# Shaping a minibinder against RNA 2',3'-cyclic phosphodiesterase

The target is RNA 2',3'-cyclic phosphodiesterase from Vibrionaceae: MSKETRRLFFALDLSDTHNAKSRSAIVALKQTLAEHGRPVPDDNLHITLAFLGEVDSPAYRSLCEAADKVSLPAISTQTTETGEFPKQGILWLGIEENATLRALACQLHEAAAKILDRSAEHNFVPHITLARRARPTENRRSLRIPLTFYHFGIYASVPAENGHGIHYQCLNRWTLTR

The starting design is a 73-residue minibinder: MATREETIEAEYELEDAISFYYDGYRPEDILEVIRKDERLLPLAKAFEKGLTKDEEEGVAVALKGLDELEAEQ

Backbone model:
């Protein structure tokens, strides 16, 4: 019997209607800045909370059970500035840290470390990737775009329906408390 | 052997994996993507050689390899 795995991550996506104006502003910024790279599709814009790698069905169920136990308030934050990881070709938009956002990422990472038998060491630098394979630029943009999250989810990287690119399929979502 | 469409899909998969590098997607996870797809196997030795220097060098080598594969199509 072959083992079936999926490439998973926990994230905050931008699909909530509370963020519609902010999402539109982030998309416009991406289009302005991504001329020298491959822009991330609008529907793939997200803040990664914890990358999980290849996950089988029993581990997926355990990860969801751990996420069920999260009891943290809704997150209000904002963007900060654009930045780059130049060797990786990543153009990103930074997210202002706060205690709740960090606690959520840390709780999910610690649960994943236990369930997947991995190191608990993790540097959390919240950001939204705007473009890949991007050439370095001198131009930083500082832009305070508000974001509010009432949910977080677990996503699979799957081939896009059109046969070109990757789509992030939401497998489950959890509500943050008010 | 592999079609153009299949090669493009493999390239997107590697690009996606690299985009999670600073989210905890380790170099060995990226190498697993390279090794599991025969279309990316030519990059494996170069990636591993880059990693003996440092992790960021390995990732940069993988990106350069993607550019070269893309240009050959």
């Amino acid at each position: 019997m072959s083992k079936e795995t999926r490439r998973l991550f926990f994230a905050l996506d931008l699909s909530d209607t509370h963020n519609a104006k902010s999402r539109s502003a982030i998309v416009a910024l991406k289009q302005t800045l991504a001329e020298h790279g491959r822009p991330v599709p609008d529907d793939n814009l997200h803040i990664t909370l914890a990358f999980l790698g290849e996950v089988d069905s029993p581990a997926y169920r355990s990860l969801c059970e751990a996420a069920d136990k999260v009891s943290l308030p809704a997150i209000s934050t904002q963007t900060t500035e654009t930045g780059e990881f130049p060797k990786q070709g990543i153009l990103w938009l930074g997210i202002e840290e706060n205690a709740t956002l960090r606690a959520l990422a840390c709780q999910l990472h610690e649960a994943a470390a236990k369930i997947l038998d991995r190191s608990a060491e993790h540097n959390f630098v919240p950001h939204i990737t705007l473009a890949r394979r991007a050439r370095p630029t001198e131009n930083r943009r500082s832009l305070r775009i508000p974001l509010t999250f009432y949910h977080f989810g677990i996503y699979a990287s799957v081939p896009a329906e059109n046969g070109h690119g990757i789509h992030y399929q939401c497998l489950n979502r959890w509500t943050l408390t008010r | 052997m592999a079609t153009r469409e299949e090669t493009i899909e493999a390239e997107y998969e590697l690009e996606d994996a690299i985009s999670f590098y600073y989210d905890g997607y380790r170099p060995e996870d990226i190498l697993e993507v390279i090794r599991k797809d025969e279309r990316l196997l030519p990059l494996a030795k170069a990636f591993e050689k880059g990693l003996t220097k440092d992790e960021e060098e390995g990732v940069a080598v993988a990106l350069k390899g993607l550019d070269e594969l893309e240009a050959e199509q």

The target's site combines positively charged side chains (Arg7, Arg38, Lys87, Arg132, Arg133) with aromatic ones (Phe9, Phe51, Phe85, Tyr168). The binder's first helix supplies most contacts, while its fourth helix meets target Arg38, Lys87, Gln88 and Arg133.

All structures and binding effects here are predicted rather than measured. Each round makes replacements in the working design, the best so far, and is judged against it.

## Round 1: Glu11Phe, Tyr12Asp

Glu11Phe and Tyr12Asp, both in the first helix, are predicted to improve binding and are kept. Binder Tyr12 rests against target Arg38, His164 and Gly165; the smaller Asp12 hydrogen-bonds to the Gly165 backbone and touches Ile166. Position 11 has no consistent contact either way, so Asp12 is the likelier contributor, although the pairing cannot establish that.

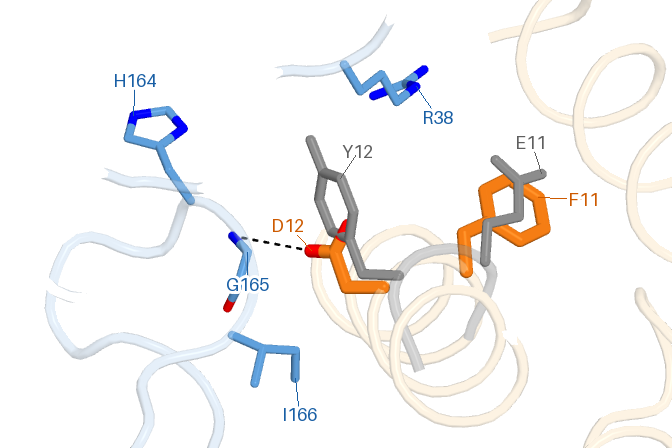
Tyr12Asp and Glu11Phe near target Arg38, His164, Gly165 and Ile166, with old side chains gray, new ones orange and target residues blue. These views use one predicted model apiece and draw its polar contacts as dashes; the text counts only contacts that most of the models share.

## Round 2: Glu13His, Leu63Val, Glu70Lys

With Glu13His, Leu63Val and Glu70Lys, the design underperforms in silico and is set aside. Binder His13 trades a salt bridge with target Arg7 for contact with Ile166. In the fourth helix, the shorter Val63 no longer reaches target Gln88 or Arg133, and Lys70 puts positive charge beside target Arg38 and Arg133, glutamate's former partners. Poorer charge matching is a plausible cause.

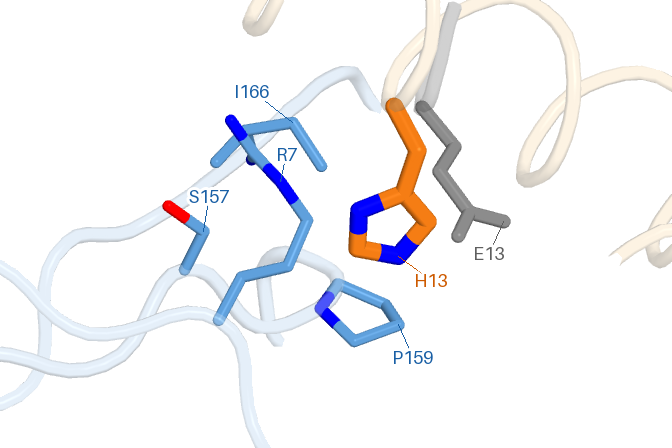
Glu13His with target Arg7, Ser157, Pro159 and Ile166.

## Round 3: Ser19Ala, Tyr25Gln, Glu32Ala

Ser19Ala, Tyr25Gln and Glu32Ala give a better predicted binder, which becomes the working design. Binder Ala19 touches target Arg132, as serine does. Gln25, in a binder loop, keeps tyrosine's contact with target Phe51 but hydrogen-bonds to Arg7 instead of Glu54. Position 32 stays off the interface. Binder Asp16 gains a salt bridge to target Arg132 while binder Glu13 loses its bridge to target Arg7, so no single contact explains the gain.

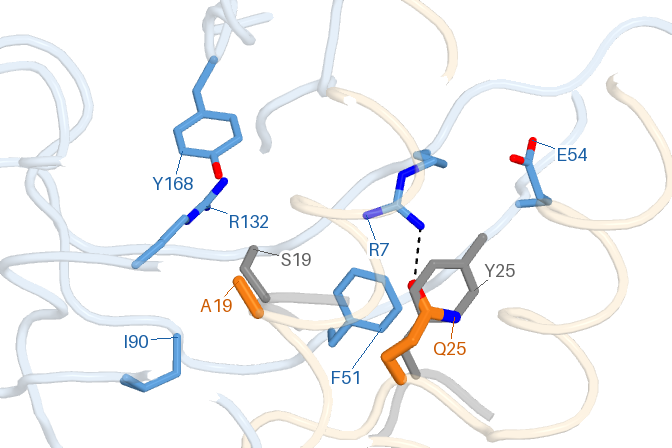
Tyr25Gln and Ser19Ala with target Arg7, Phe51, Glu54 and Arg132.

## Round 4: Glu57Met, Val59Lys, Leu66Arg

The fourth-helix replacements Glu57Met, Val59Lys and Leu66Arg are predicted to impair binding severely and are dropped. No reliable binding arrangement emerges. Methionine cannot reproduce binder Glu57's salt bridge with target Lys87, and positive side chains displace hydrophobic ones beside target Gln88 and Arg133. Repulsion from this basic surface may contribute.

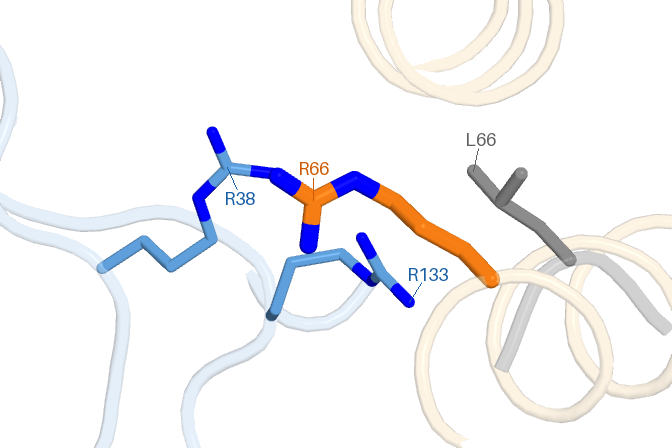
Leu66Arg overlaid on the earlier pose, beside target Arg38 and Arg133.

## Round 5: Ala17Arg, Gln25Lys, Arg26Leu

Ala17Arg, Gln25Lys and Arg26Leu make a far poorer predicted binder and are discarded. The binder sits differently, with its Arg17 against target Phe51 and near the like-charged Arg7. Binder Lys25 loses glutamine's contacts with both, and Leu26 has no regular partner. Added positive charge near target Arg7 may drive the shift.

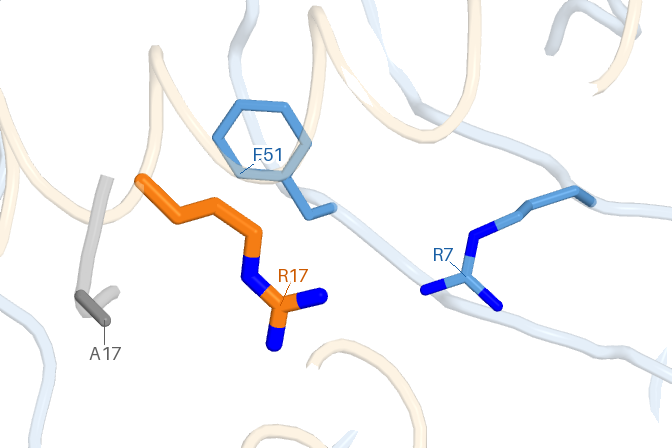
Ala17Arg near target Arg7 and Phe51, with the old binder overlaid on the new pose.

## Round 6: Asp12Gln, Asp16Ser, Tyr21Phe

The variant carrying Asp12Gln, Asp16Ser and Tyr21Phe underperforms badly in silico and is not kept. Binder Gln12 and Ser16 still form hydrogen bonds, but these neutral residues cannot replace the aspartates' salt bridges to target Arg38, Arg7 and Arg132. Binder Phe21 also loses tyrosine's contact with target Gln88. The result suggests that polarity without charge is insufficient here.

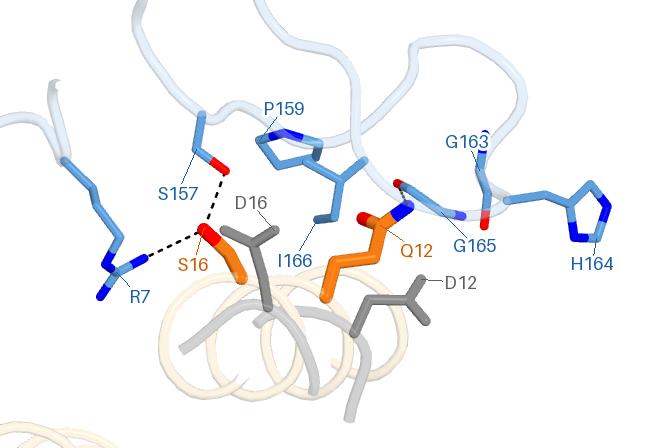
Asp12Gln and Asp16Ser with target Arg7, Ser157, Gly165 and Ile166.

## Round 7: Tyr22Pro, Val33Ile

Together, Tyr22Pro and Val33Ile are predicted to impair binding greatly, so the working design stands. The variant has no dependable pose. Binder Tyr22 lies against target Phe85 and Gln88 and hydrogen-bonds to the latter, whereas binder Val33, in the second helix, has no lasting target contact. Either replacement, or their combination, could be responsible.

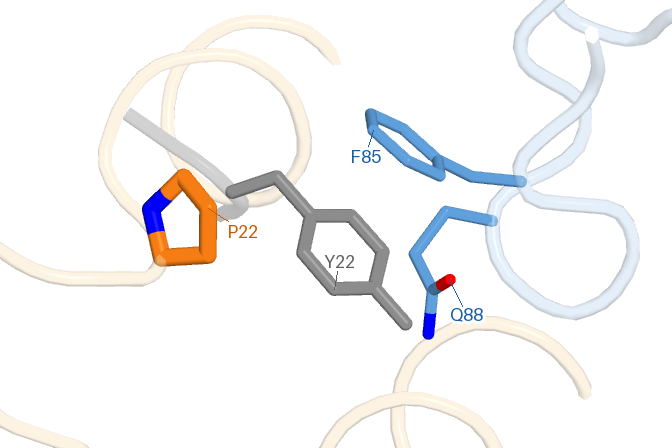
Tyr22Pro overlaid on the earlier pose, beside target Phe85 and Gln88.

## Round 8: Tyr21Asn, Glu56Lys

Tyr21Asn and Glu56Lys yield a much poorer predicted binder and are left behind. In an altered pose, binder Asn21 makes a backbone hydrogen bond with target Asn123, replacing tyrosine's contact with Gln88. Binder Glu56 grazes target Lys87 and Gln88, but Lys56 holds neither. Lost packing and reversed charge may both matter.

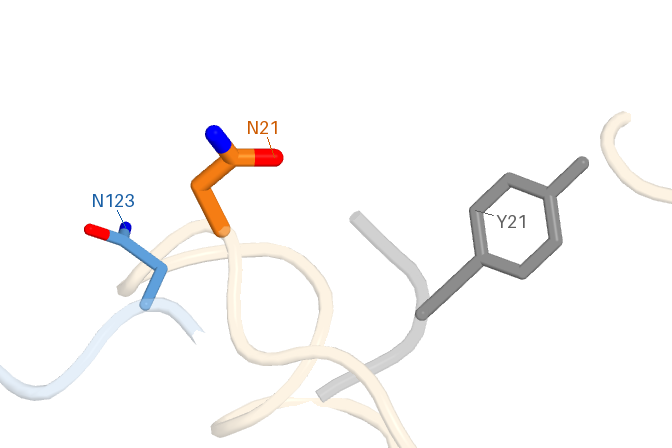
Tyr21Asn near target Asn123, with the old binder overlaid on the new pose.

## Round 9: Tyr22Pro, Lys49Arg, Gln73Leu

Combining Tyr22Pro, Lys49Arg and Gln73Leu outperforms the working design in silico, and all three carry forward. Binder Pro22 loses the hydrogen bond but still nestles against target Phe85 and Gln88. Positions 49 and 73 remain off the interface, and the contacts do not clearly explain the improvement. Proline is evidently tolerated here, which points to Val33Ile, or its pairing with proline, in round 7.

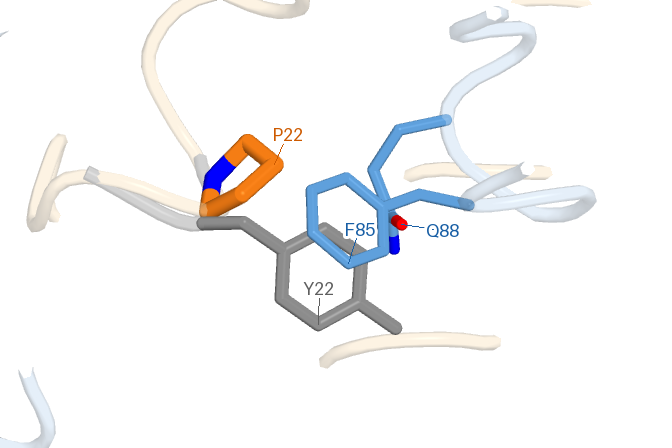
Tyr22Pro with target Phe85 and Gln88.

## Round 10: Glu15Ile, Asp23Val, Ala60Arg

Glu15Ile, Asp23Val and Ala60Arg are predicted to impair binding sharply and are rejected. The binder cannot be placed with confidence. Isoleucine cannot form binder Glu15's salt bridges with target Arg38 and Arg133, valine removes a polar group beside target Thr48, and arginine adds bulk and positive charge by target Lys87. Each could be costly.

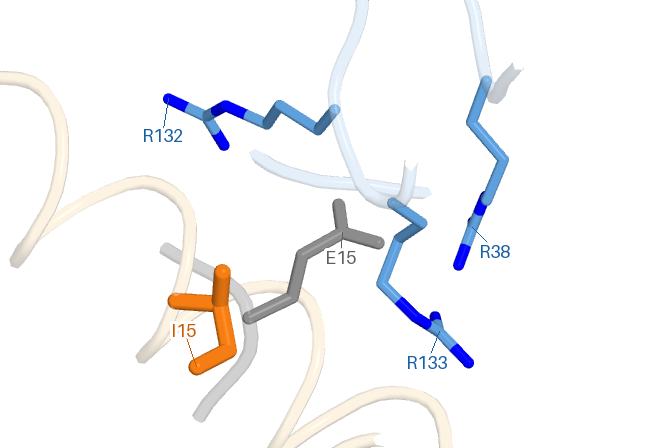
Glu15Ile overlaid on the earlier pose, beside target Arg38, Arg132 and Arg133.

## Round 11: Asp12Phe, Ala19Met, Glu56Gly

With Asp12Phe, Ala19Met and Glu56Gly, the design underperforms by a wide margin in silico and is dropped. Binder Phe12 covers target His164, Gly165 and Ile166 but forfeits the Arg38 salt bridge and Gly165 hydrogen bond. Binder Met19 additionally reaches target Thr129, Gly56 only brushes target Lys87, and binder Asp16 loses its bridge to target Arg132. Extra packing apparently cannot offset these losses.

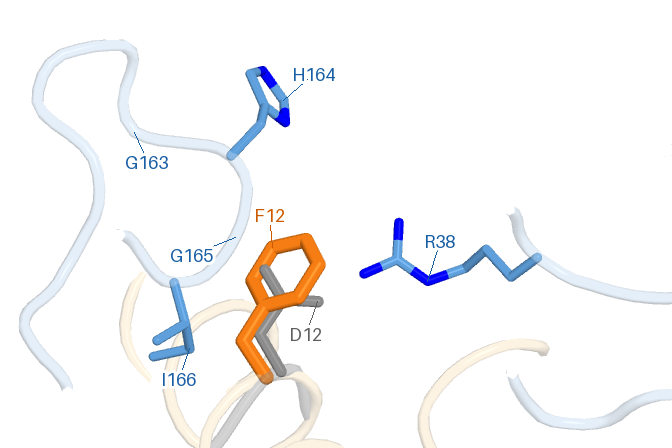
Asp12Phe with target Arg38, His164, Gly165 and Ile166.

## Round 12: Glu15Met, Asp16Leu, Gln25Leu

Glu15Met, Asp16Leu and Gln25Leu produce a far poorer predicted binder, and none is retained. No trustworthy pose is found. The two original acids bridge target Arg7, Arg38, Arg132 and Arg133, and binder Asp16 also hydrogen-bonds to target Ser157 and Tyr168. Losing this network probably matters most, though Leu25 also changes the side chain facing target Phe51.

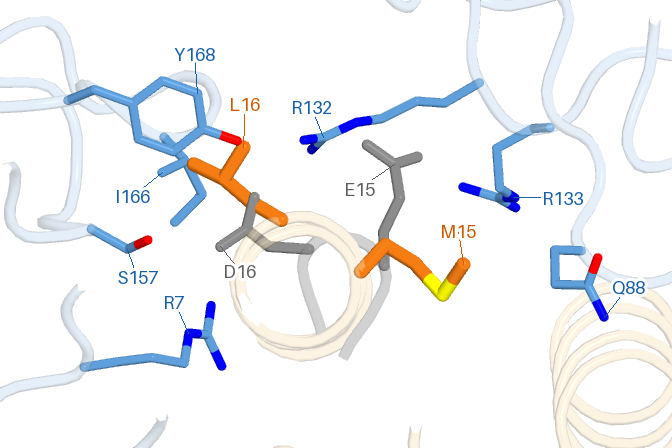
Asp16Leu and Glu15Met overlaid on the earlier pose, near target Arg7, Arg132, Arg133 and Tyr168.

## Round 13: Glu9Tyr, Phe20Trp, Tyr21Leu

The first-helix replacements Glu9Tyr, Phe20Trp and Tyr21Leu are predicted to impair binding heavily and are discarded. The variant's placement is uncertain. Binder Phe20 fits against target Phe9, Phe51 and Tyr168, where tryptophan may be too large. However, the residues touching target Pro159 and Gln88 change too, so the cause is unresolved.

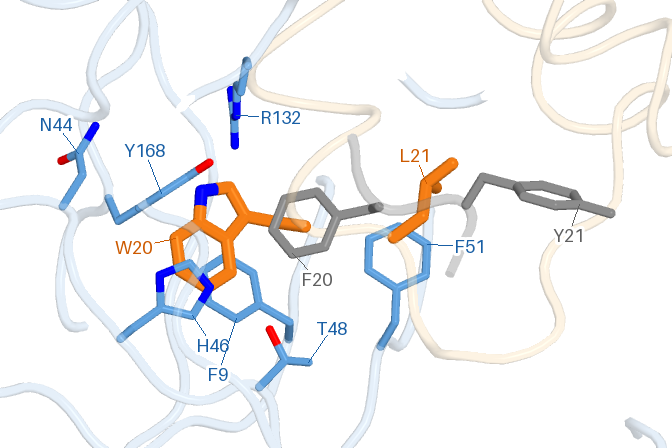
Phe20Trp and Tyr21Leu overlaid on the earlier pose, near target Phe9, His46, Phe51 and Tyr168.

## Round 14: Tyr21Phe, Asp23Gln, Leu66Ala

The combination of Tyr21Phe, Asp23Gln and Leu66Ala greatly underperforms in silico and is set aside. It gives no convincing complex. The binder loses a hydroxyl from the ring touching target Gln88, a charge beside target Thr48 and hydrophobic bulk against target Arg133. These modest chemical changes may add up.

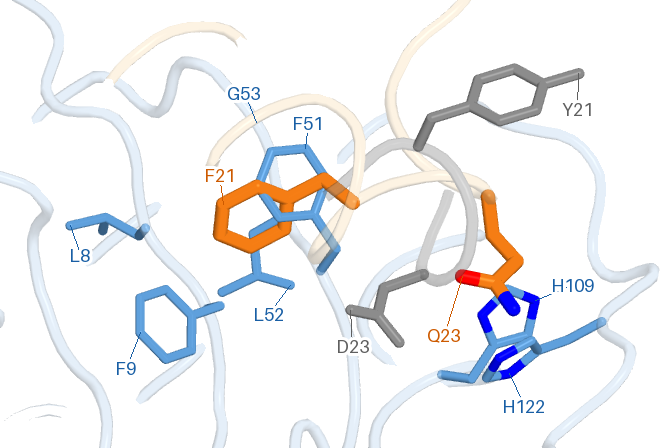
Tyr21Phe and Asp23Gln overlaid on the earlier pose, with target Phe9, Phe51, His109 and His122.

## Round 15: Glu9Arg, Asp67Glu

Glu9Arg and Asp67Glu leave predicted binding about the same and are not adopted. Binder Arg9 only skims target Pro159, where glutamate makes fuller contact. Binder Glu67 touches target Arg133 without aspartate's salt bridge. That bridge seems dispensable, perhaps because binder Glu15 and Glu70 pair with the same arginine.

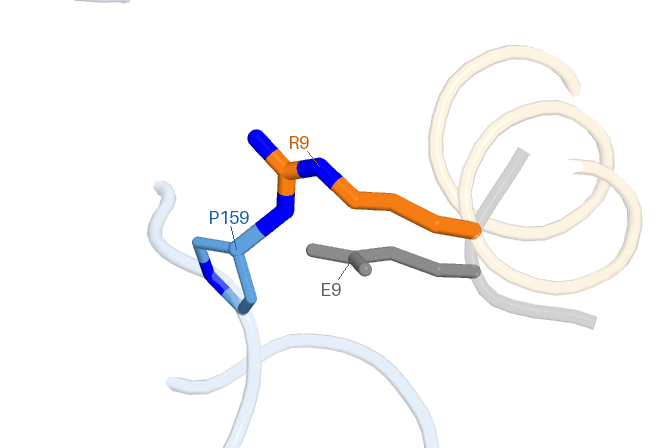
Glu9Arg beside target Pro159.

## Round 16: Leu41Ala, Ala71Lys

With Leu41Ala and Ala71Lys, the variant roughly matches the working design in silico and does not replace it. These positions, in the third and fourth helices, have no persistent target contact before or after, consistent with the neutral result.

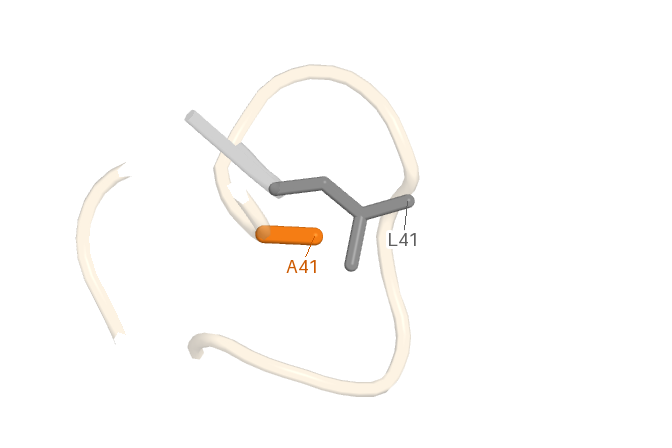
Leu41Ala, with no target residue near enough to draw.

## What this target wants from a binder

The best design overall comes from round 9: MATREETIEAFDELEDAIAFYPDGQRPEDILAVIRKDERLLPLAKAFERGLTKDEEEGVAVALKGLDELEAEL

It carries Glu11Phe, Tyr12Asp, Ser19Ala, Tyr22Pro, Tyr25Gln, Glu32Ala, Lys49Arg and Gln73Leu. It is a far better predicted binder than the start, with a confidently modelled interface.

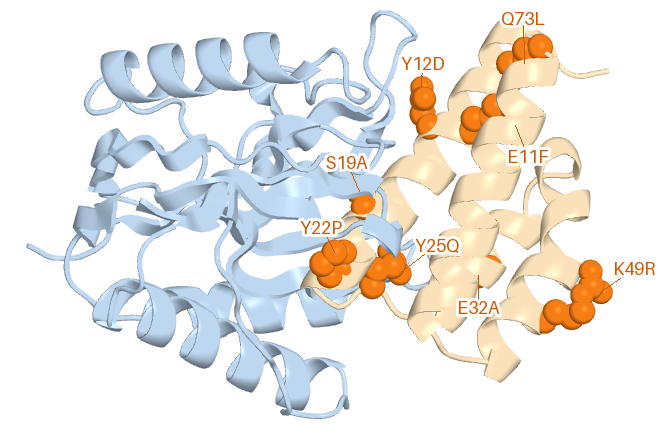
The final complex, with the target pale blue, the binder pale orange and side chains that differ from the start as orange spheres.

Because replacements come in groups, individual preferences remain inferences. The predictions favor acidic binder residues at 12, 15, 16 and 70, facing the target's arginines, and at 57, facing its Lys87. The aspartates at 12 and 16 supply hydrogen bonds as well as charge.

They also favor binder Phe20 against the target's aromatic cluster, flanked by a small Ala19 and polar Asp23 and Gln25. Binder Tyr21, Pro22, Val59 and Leu63 pack around target Gln88, while binder Ala60 and Leu66 offer nonpolar surfaces to target Lys87 and Arg133.

The predictions argue against neutral or hydrophobic substitutes for the central acids, a larger ring at binder position 20, and new positive charge near target Arg7, Arg38, Lys87 or Arg133.